# A minibinder against a DUF1905 domain-containing protein

The starting design was a 64-residue minibinder that laid two helices against a DUF1905 domain-containing protein from the Parcubacteria group.

Starting binder: MYKVILPAADDETKEDILDVVGDGATVTVEDGKVTITVKSKKEAELIKDFLSNPFPYVEIEIEQ

Target: MKVKNLSFKAKVWLWPGESASWHFTSVPKEESVKLREKYKGLHRGWNSIKVQAKVGKTVWETSIFFDSKSAQYMLPLKASVRKAEGIFHGDPIQVKLKIL

Predicted complex (target, then binder):
């Protein structure tokens, strides 16, 4: 299987809870559909894909998670990445993903 | 206060959960469980609904 590389620009969004400050960016819908189709049938109940993510100069390993309501994969943006790259809610960011 | 409890059967699942929730709210990790503490039942239910999609194999519980 070829390794899949994705590159996209998307805004950082904040989960709308009152006491949580969870930050995400979403893989655009067209790319999310392609990822879902490529990885369909791997395992029932698994809605995640392991990735190497890059934003700016920061590279880390994590998972992207499928959200059935939006039909998009979400990338969590943990605090260490946000601090290193100066990322805030509402910012557009350029994301590169390598599917592992 | 309400606790949203995510039992993490293995370290990989725990790491995935913490990548999502670990840096914003009152989150504790003990005995293989990730616990999120919030003030309202409504917010606890919203969190359970949100996290049930990415982690369908995790039995998420709410305690008061």
């Amino acid at each position: 299987m070829k390794v899949k590389n994705l590159s996209f620009k998307a805004k950082v969004w904040l989960w709308p809870g009152e006491s949580a400050s969870w930050h995400f960016t979403s893989v655009p819908k067209e790319e999310s559909v392609k990822l879902r189709e490529k990885y369909k049938g791997l395992h029932r109940g698994w809605n995640s894909i392991k990735v190497q993510a890059k934003v700016g100069k920061t590279v880390w390993e994590t998972s992207i998670f499928f959200d059935s309501k939006s039909a998009q994969y979400m990338l969590p943006l943990k605090a260490s990445v946000r601090k290193a790259e100066g990322i805030f809610h509402g910012d557009p960011i350029q994301v590169k993903l390598k599917i592992l | 206060m309400y606790k949203v409890i995510l039992p993490a059967a293995d370290d990989e699942t725990k790491e995935d959960i913490l990548d999502v929730v670990g840096d914003g709210a009152t989150v504790t990790v003990e005995d293989g469980k990730v616990t999120i503490t919030v003030k309202s039942k409504k917010e606890a239910e919203l969190i359970k609904d949100f996290l049930s999609n990415p982690f369908p194999y995790v039995e998420i519980e709410i305690e008061q």

All structures and outcomes here were computed, and none was tested experimentally.

The binder's V20 and V21 in helix 1, with I47 and F50 in helix 2, covered an aromatic surface formed by target W15, W22, F24 and F65. Polar contacts surrounded this core. Each mutant was built from and compared with the best design so far, called the baseline, and mutations always refer to the binder.

## The two helices and a neighboring loop

V20->G, D49->E and P54->H together were a large predicted loss for binding. Glycine removed the side chain resting on target F24 and F65, position 49 lost its salt bridge to target K69, and H54 lay against target D67 and M74 instead of F65. The binder shifted, and no single mutation could be blamed.

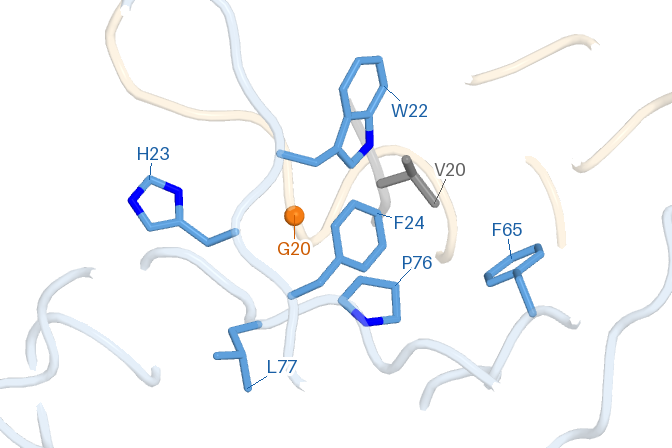
V20->G near target H23, F24 and F65, with the old side chain gray, the new one orange and target residues blue. Each close-up shows one of several predicted models, with close polar atoms joined by dashes; the description keeps to bonds found in a majority of the models.

Given E43->H, predicted binding dropped sharply. The glutamate had hydrogen-bonded to target S19 and the backbone of E18 and S19, whereas histidine only grazed target P16. A carboxylate apparently suited this loop despite the nearby negative charge of target E18.

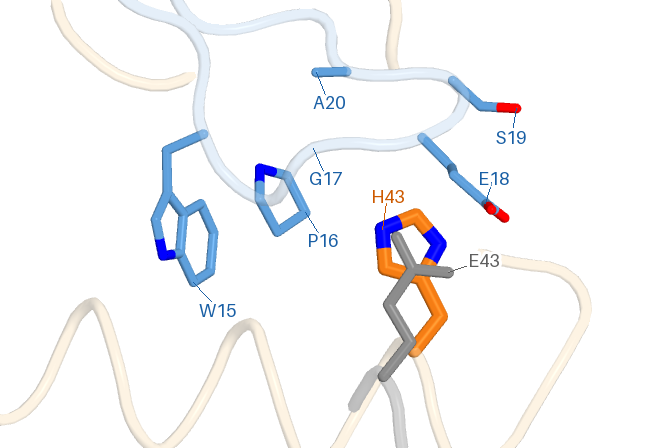
E43->H beside the target loop from W15 to A20.

The variant with I17->V and V20->F was modelled as affinity-reducing. Position 17 made no lasting contact in either form. F20 kept target F24 and F65 and also reached M74, so the contacts alone did not explain the decline.

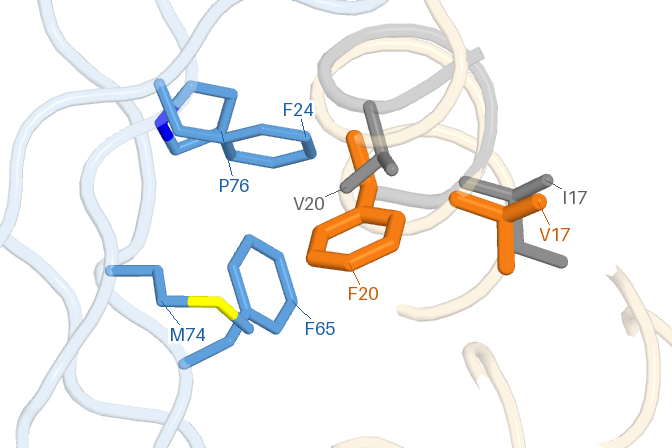
V20->F and I17->V with target F24, F65 and M74.

Y57->D yielded a binder expected to grip about as firmly as the baseline, which was kept. The tyrosine had no stable partner and aspartate merely brushed target G45, suggesting that this loop position contributed little.

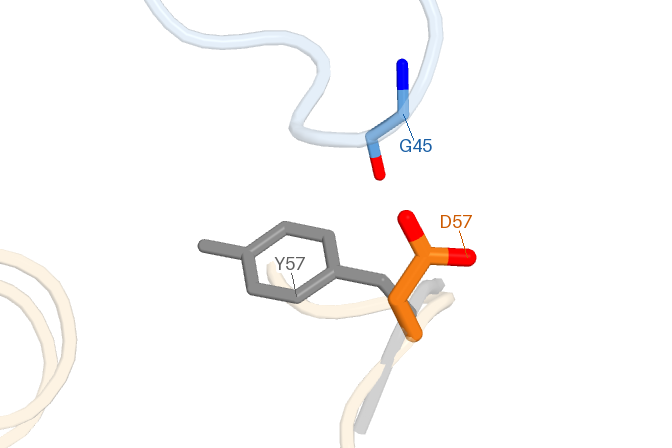
Y57->D near target G45.

For D16->F, I36->M and D49->Q, computed binding was lower. F16 lay against target F65 and P76 but gave up the aspartate's salt bridge to K50 and hydrogen bond to S63. M36 scarcely reached target W22, Q49 lost target K69, and the binder moved. The lost charge pairs may have outweighed the new packing.

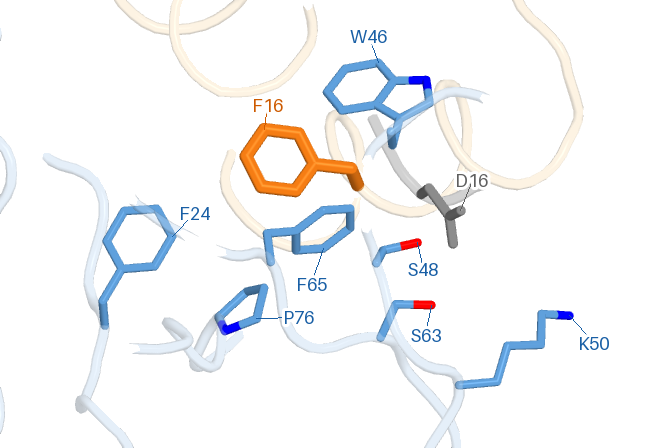
D16->F among target K50, S63, F65 and P76.

F50->D was a heavy predicted loss for binding. The phenylalanine had nestled among target W15, W22, F24 and M74, and with aspartate the binder could not be placed reliably. Burying a charge among nonpolar side chains is costly, which probably explains the result.

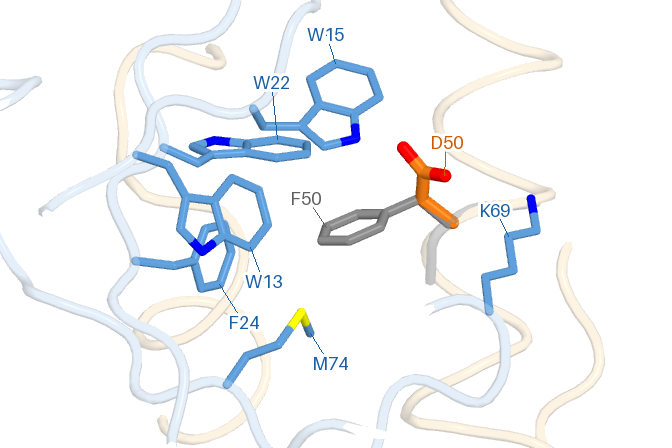
F50->D, overlaid on the baseline pose, with target W15, W22, F24 and M74.

With D49->Q and F50->M, modelled binding dropped. Methionine retained target W15 and F24 but lost W22 and M74, while glutamine could form no salt bridge with target K69. A flexible chain may fill this pocket less well than a ring, though either mutation could have mattered.

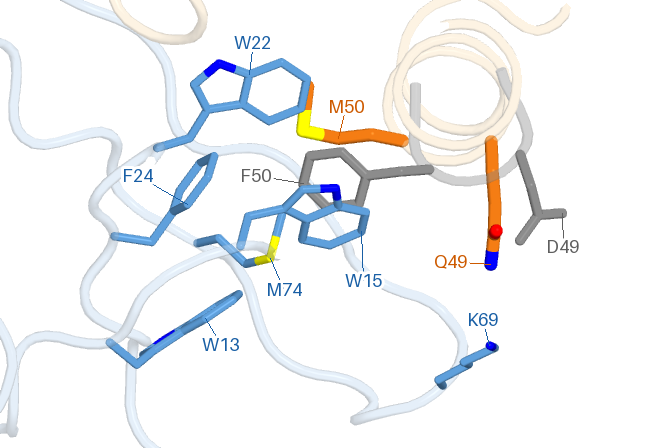
F50->M and D49->Q with target W15, W22, F24 and K69.

P56->L was predicted to reduce affinity. Proline had only skimmed target N47, as leucine did G45, yet the binder shifted and its V21 and D23 lost hydrogen bonds to target W22 and A79. Proline's rigidity may have helped set the binder's orientation.

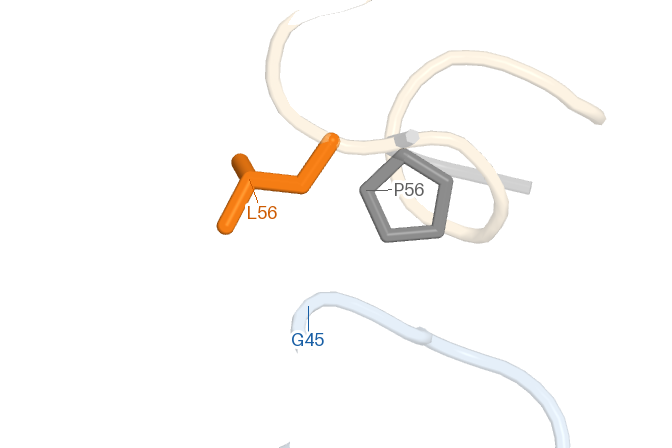
P56->L near target G45, with the old binder overlaid on the new pose.

## Helix 1 on the aromatic surface

V21->L yielded a binder expected to grip far less firmly. Leucine preserved valine's packing and backbone hydrogen bond with target W22, but binder I36 came away from that tryptophan and binder P54 from target F65. The longer side chain may have disturbed the surrounding fit.

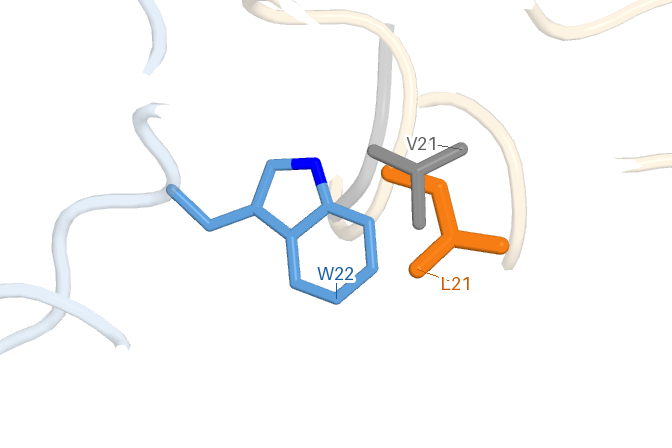
V21->L against target W22.

For V20->I, predicted binding was higher, and this mutant became the baseline. Isoleucine kept target F24 and F65 and added W22 and P76, while binder D19 gained a salt bridge to target K78. One extra carbon with valine's branching retained seemed to suit this hydrophobic space.

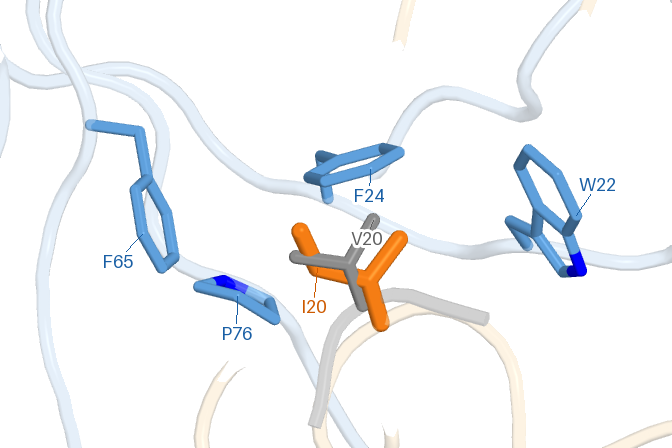
V20->I among target W22, F24, F65 and P76.

## Helix 2 and the surrounding target loops

E43->D with N53->Y was a large computed loss for binding. The shorter aspartate still hydrogen-bonded to target S19 but no longer to the loop's backbone. Tyrosine traded hydrogen bonds to target N47 and F66 for contacts with W15, D67 and K69. Either loss of polar anchoring could have been responsible.

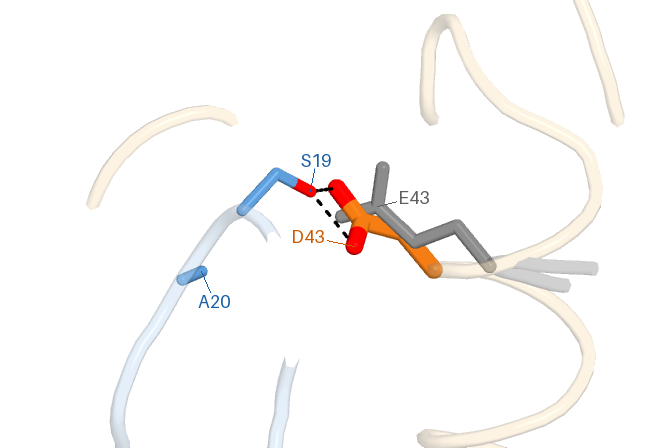
E43->D near target S19 and A20, with the old binder overlaid on the new pose.

Given I47->W and F50->Y, predicted binding fell steeply, and no dependable arrangement of the complex emerged. Both original residues had pressed against target W15 and W22, so enlarging them together may have overcrowded the core.

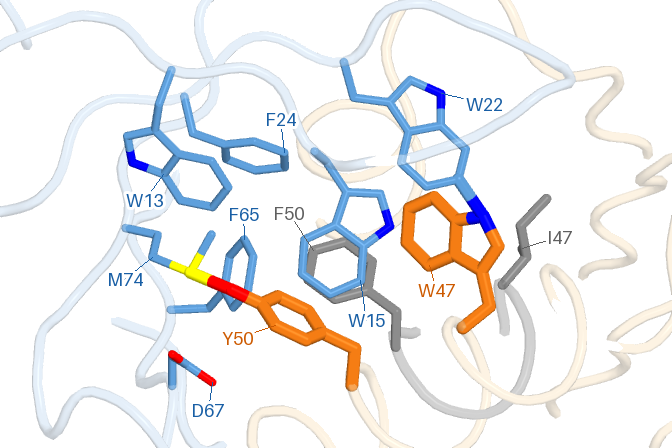
F50->Y and I47->W with target W15, W22 and F24.

The variant combining D19->E, I47->V and N53->L strongly reduced modelled affinity. E19 kept the hydrogen bond to target T62 but lost the bridge to K78, and V47 still met both target tryptophans. L53 lost the hydrogen bonds to target N47 and F66, so the damage plausibly lay in the polar contacts.

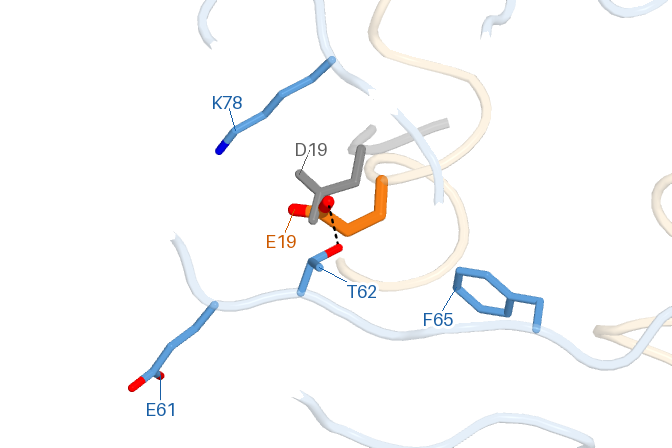
D19->E near target T62, F65 and K78.

L46->M, N53->D and P54->I yielded a binder expected to grip more firmly, and all three were carried forward. M46 touched target P16 as well as W15, I54 touched target M74 as well as F65, and D53 hydrogen-bonded to target S68. Together these may have offset placing a negative charge near target D67.

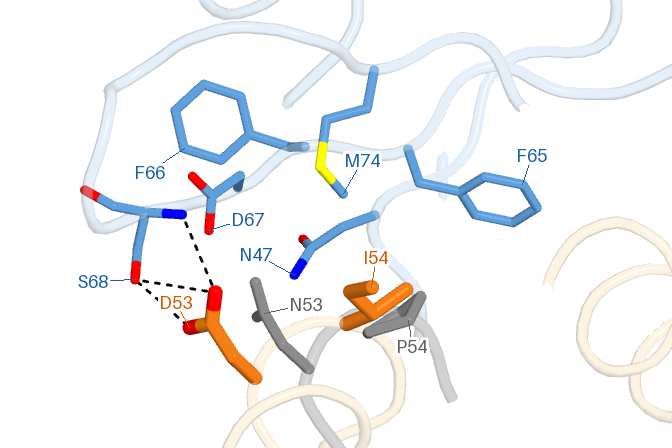
N53->D and P54->I with target F65, D67, S68 and M74.

For D23->N, D53->L and F55->I, computed binding was much lower. N23 let go of target A79, L53 exchanged hydrogen bonds for packing against target W15, D67 and K69, and I55 met target W46 instead of F65. The whole binder repositioned, obscuring each mutation's share.

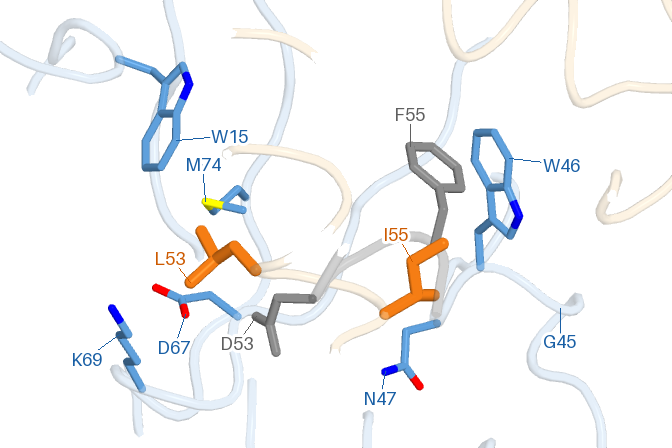
D53->L and F55->I with target W15, W46, D67 and K69.

## The rim and the tryptophan pair

D19->I with A25->S was a predicted gain for binding, and both entered the baseline. Isoleucine gave up a hydrogen bond to target T62 but lay across T62, F65 and P76. Serine hydrogen-bonded to target W22 where alanine had no regular contact, and binder G24 paired its backbone with that of target S21. Either mutation, or both, could have helped.

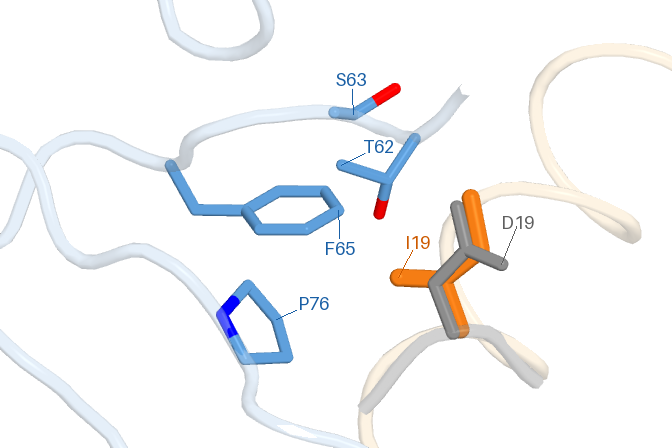
D19->I against target T62, F65 and P76.

With E15->D, modelled binding stayed about level, and the baseline stood. The shorter side chain lost a salt bridge to target K50, perhaps cheaply because binder D16 also paired with that lysine.

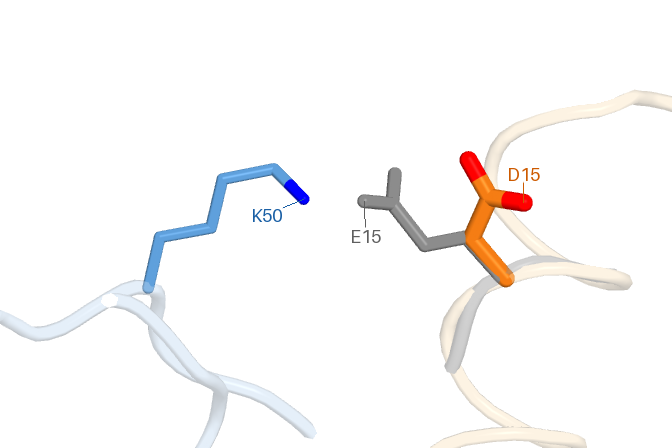
E15->D near target K50.

I47->V alone was predicted to be roughly affinity-neutral and was not adopted. Valine contacted target W15 and W22 just as isoleucine had. This hinted that the earlier mutant containing it suffered from D19->E or N53->L, although the baseline had since changed.

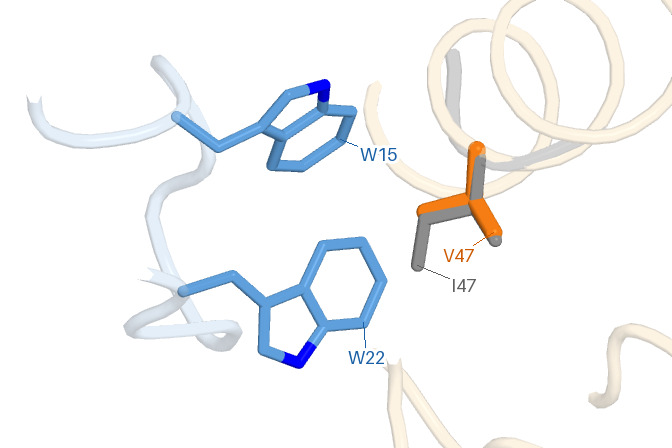
I47->V with target W15 and W22.

K42->R yielded a binder expected to hold about as firmly, leaving the baseline unchanged. Lysine had made no consistent contact, and arginine, with the same charge, only brushed target E18.

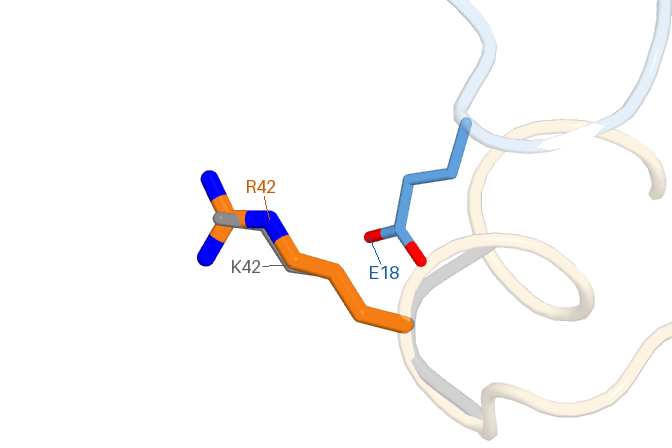
K42->R near target E18.

## What this target wants

The best design carried D19->I, V20->I, A25->S, L46->M, N53->D and P54->I. It was predicted to bind far better than the start, with a confidently modelled interface.

Final binder: MYKVILPAADDETKEDILIIVGDGSTVTVEDGKVTITVKSKKEAEMIKDFLSDIFPYVEIEIEQ

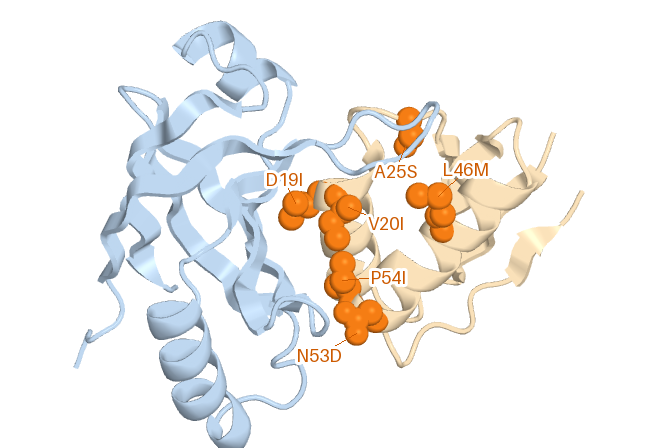
The final complex, with the target pale blue, the binder pale orange and side chains that differ from the start as orange spheres.

The predictions favored a closely fitted hydrophobic core over target W15, W22, F24 and F65. On the binder, that meant phenylalanine at 50, isoleucine at 20, valine at 21, and isoleucine or valine at 47. Nonpolar I19, M46 and I54 extended this surface, although each was tested only in combination.

Around the core, they favored well-placed polar groups, most clearly binder E43 reaching the backbone of target E18 and S19. Evidence from combined mutations also supported binder D16 against target K50, D23 against A79, S25 against W22, and a small hydrogen-bonding residue at binder position 53. Binder positions 15, 42 and 57 tolerated the substitutions tried.

The predictions disfavored a negative charge at binder position 50, histidine at 43, leucine in place of proline at 56, and extra bulk at 21 or at 47 and 50 together. Several mutants gained contacts and still fared worse, so a side chain's fit appeared to matter more than how much of the target it touched.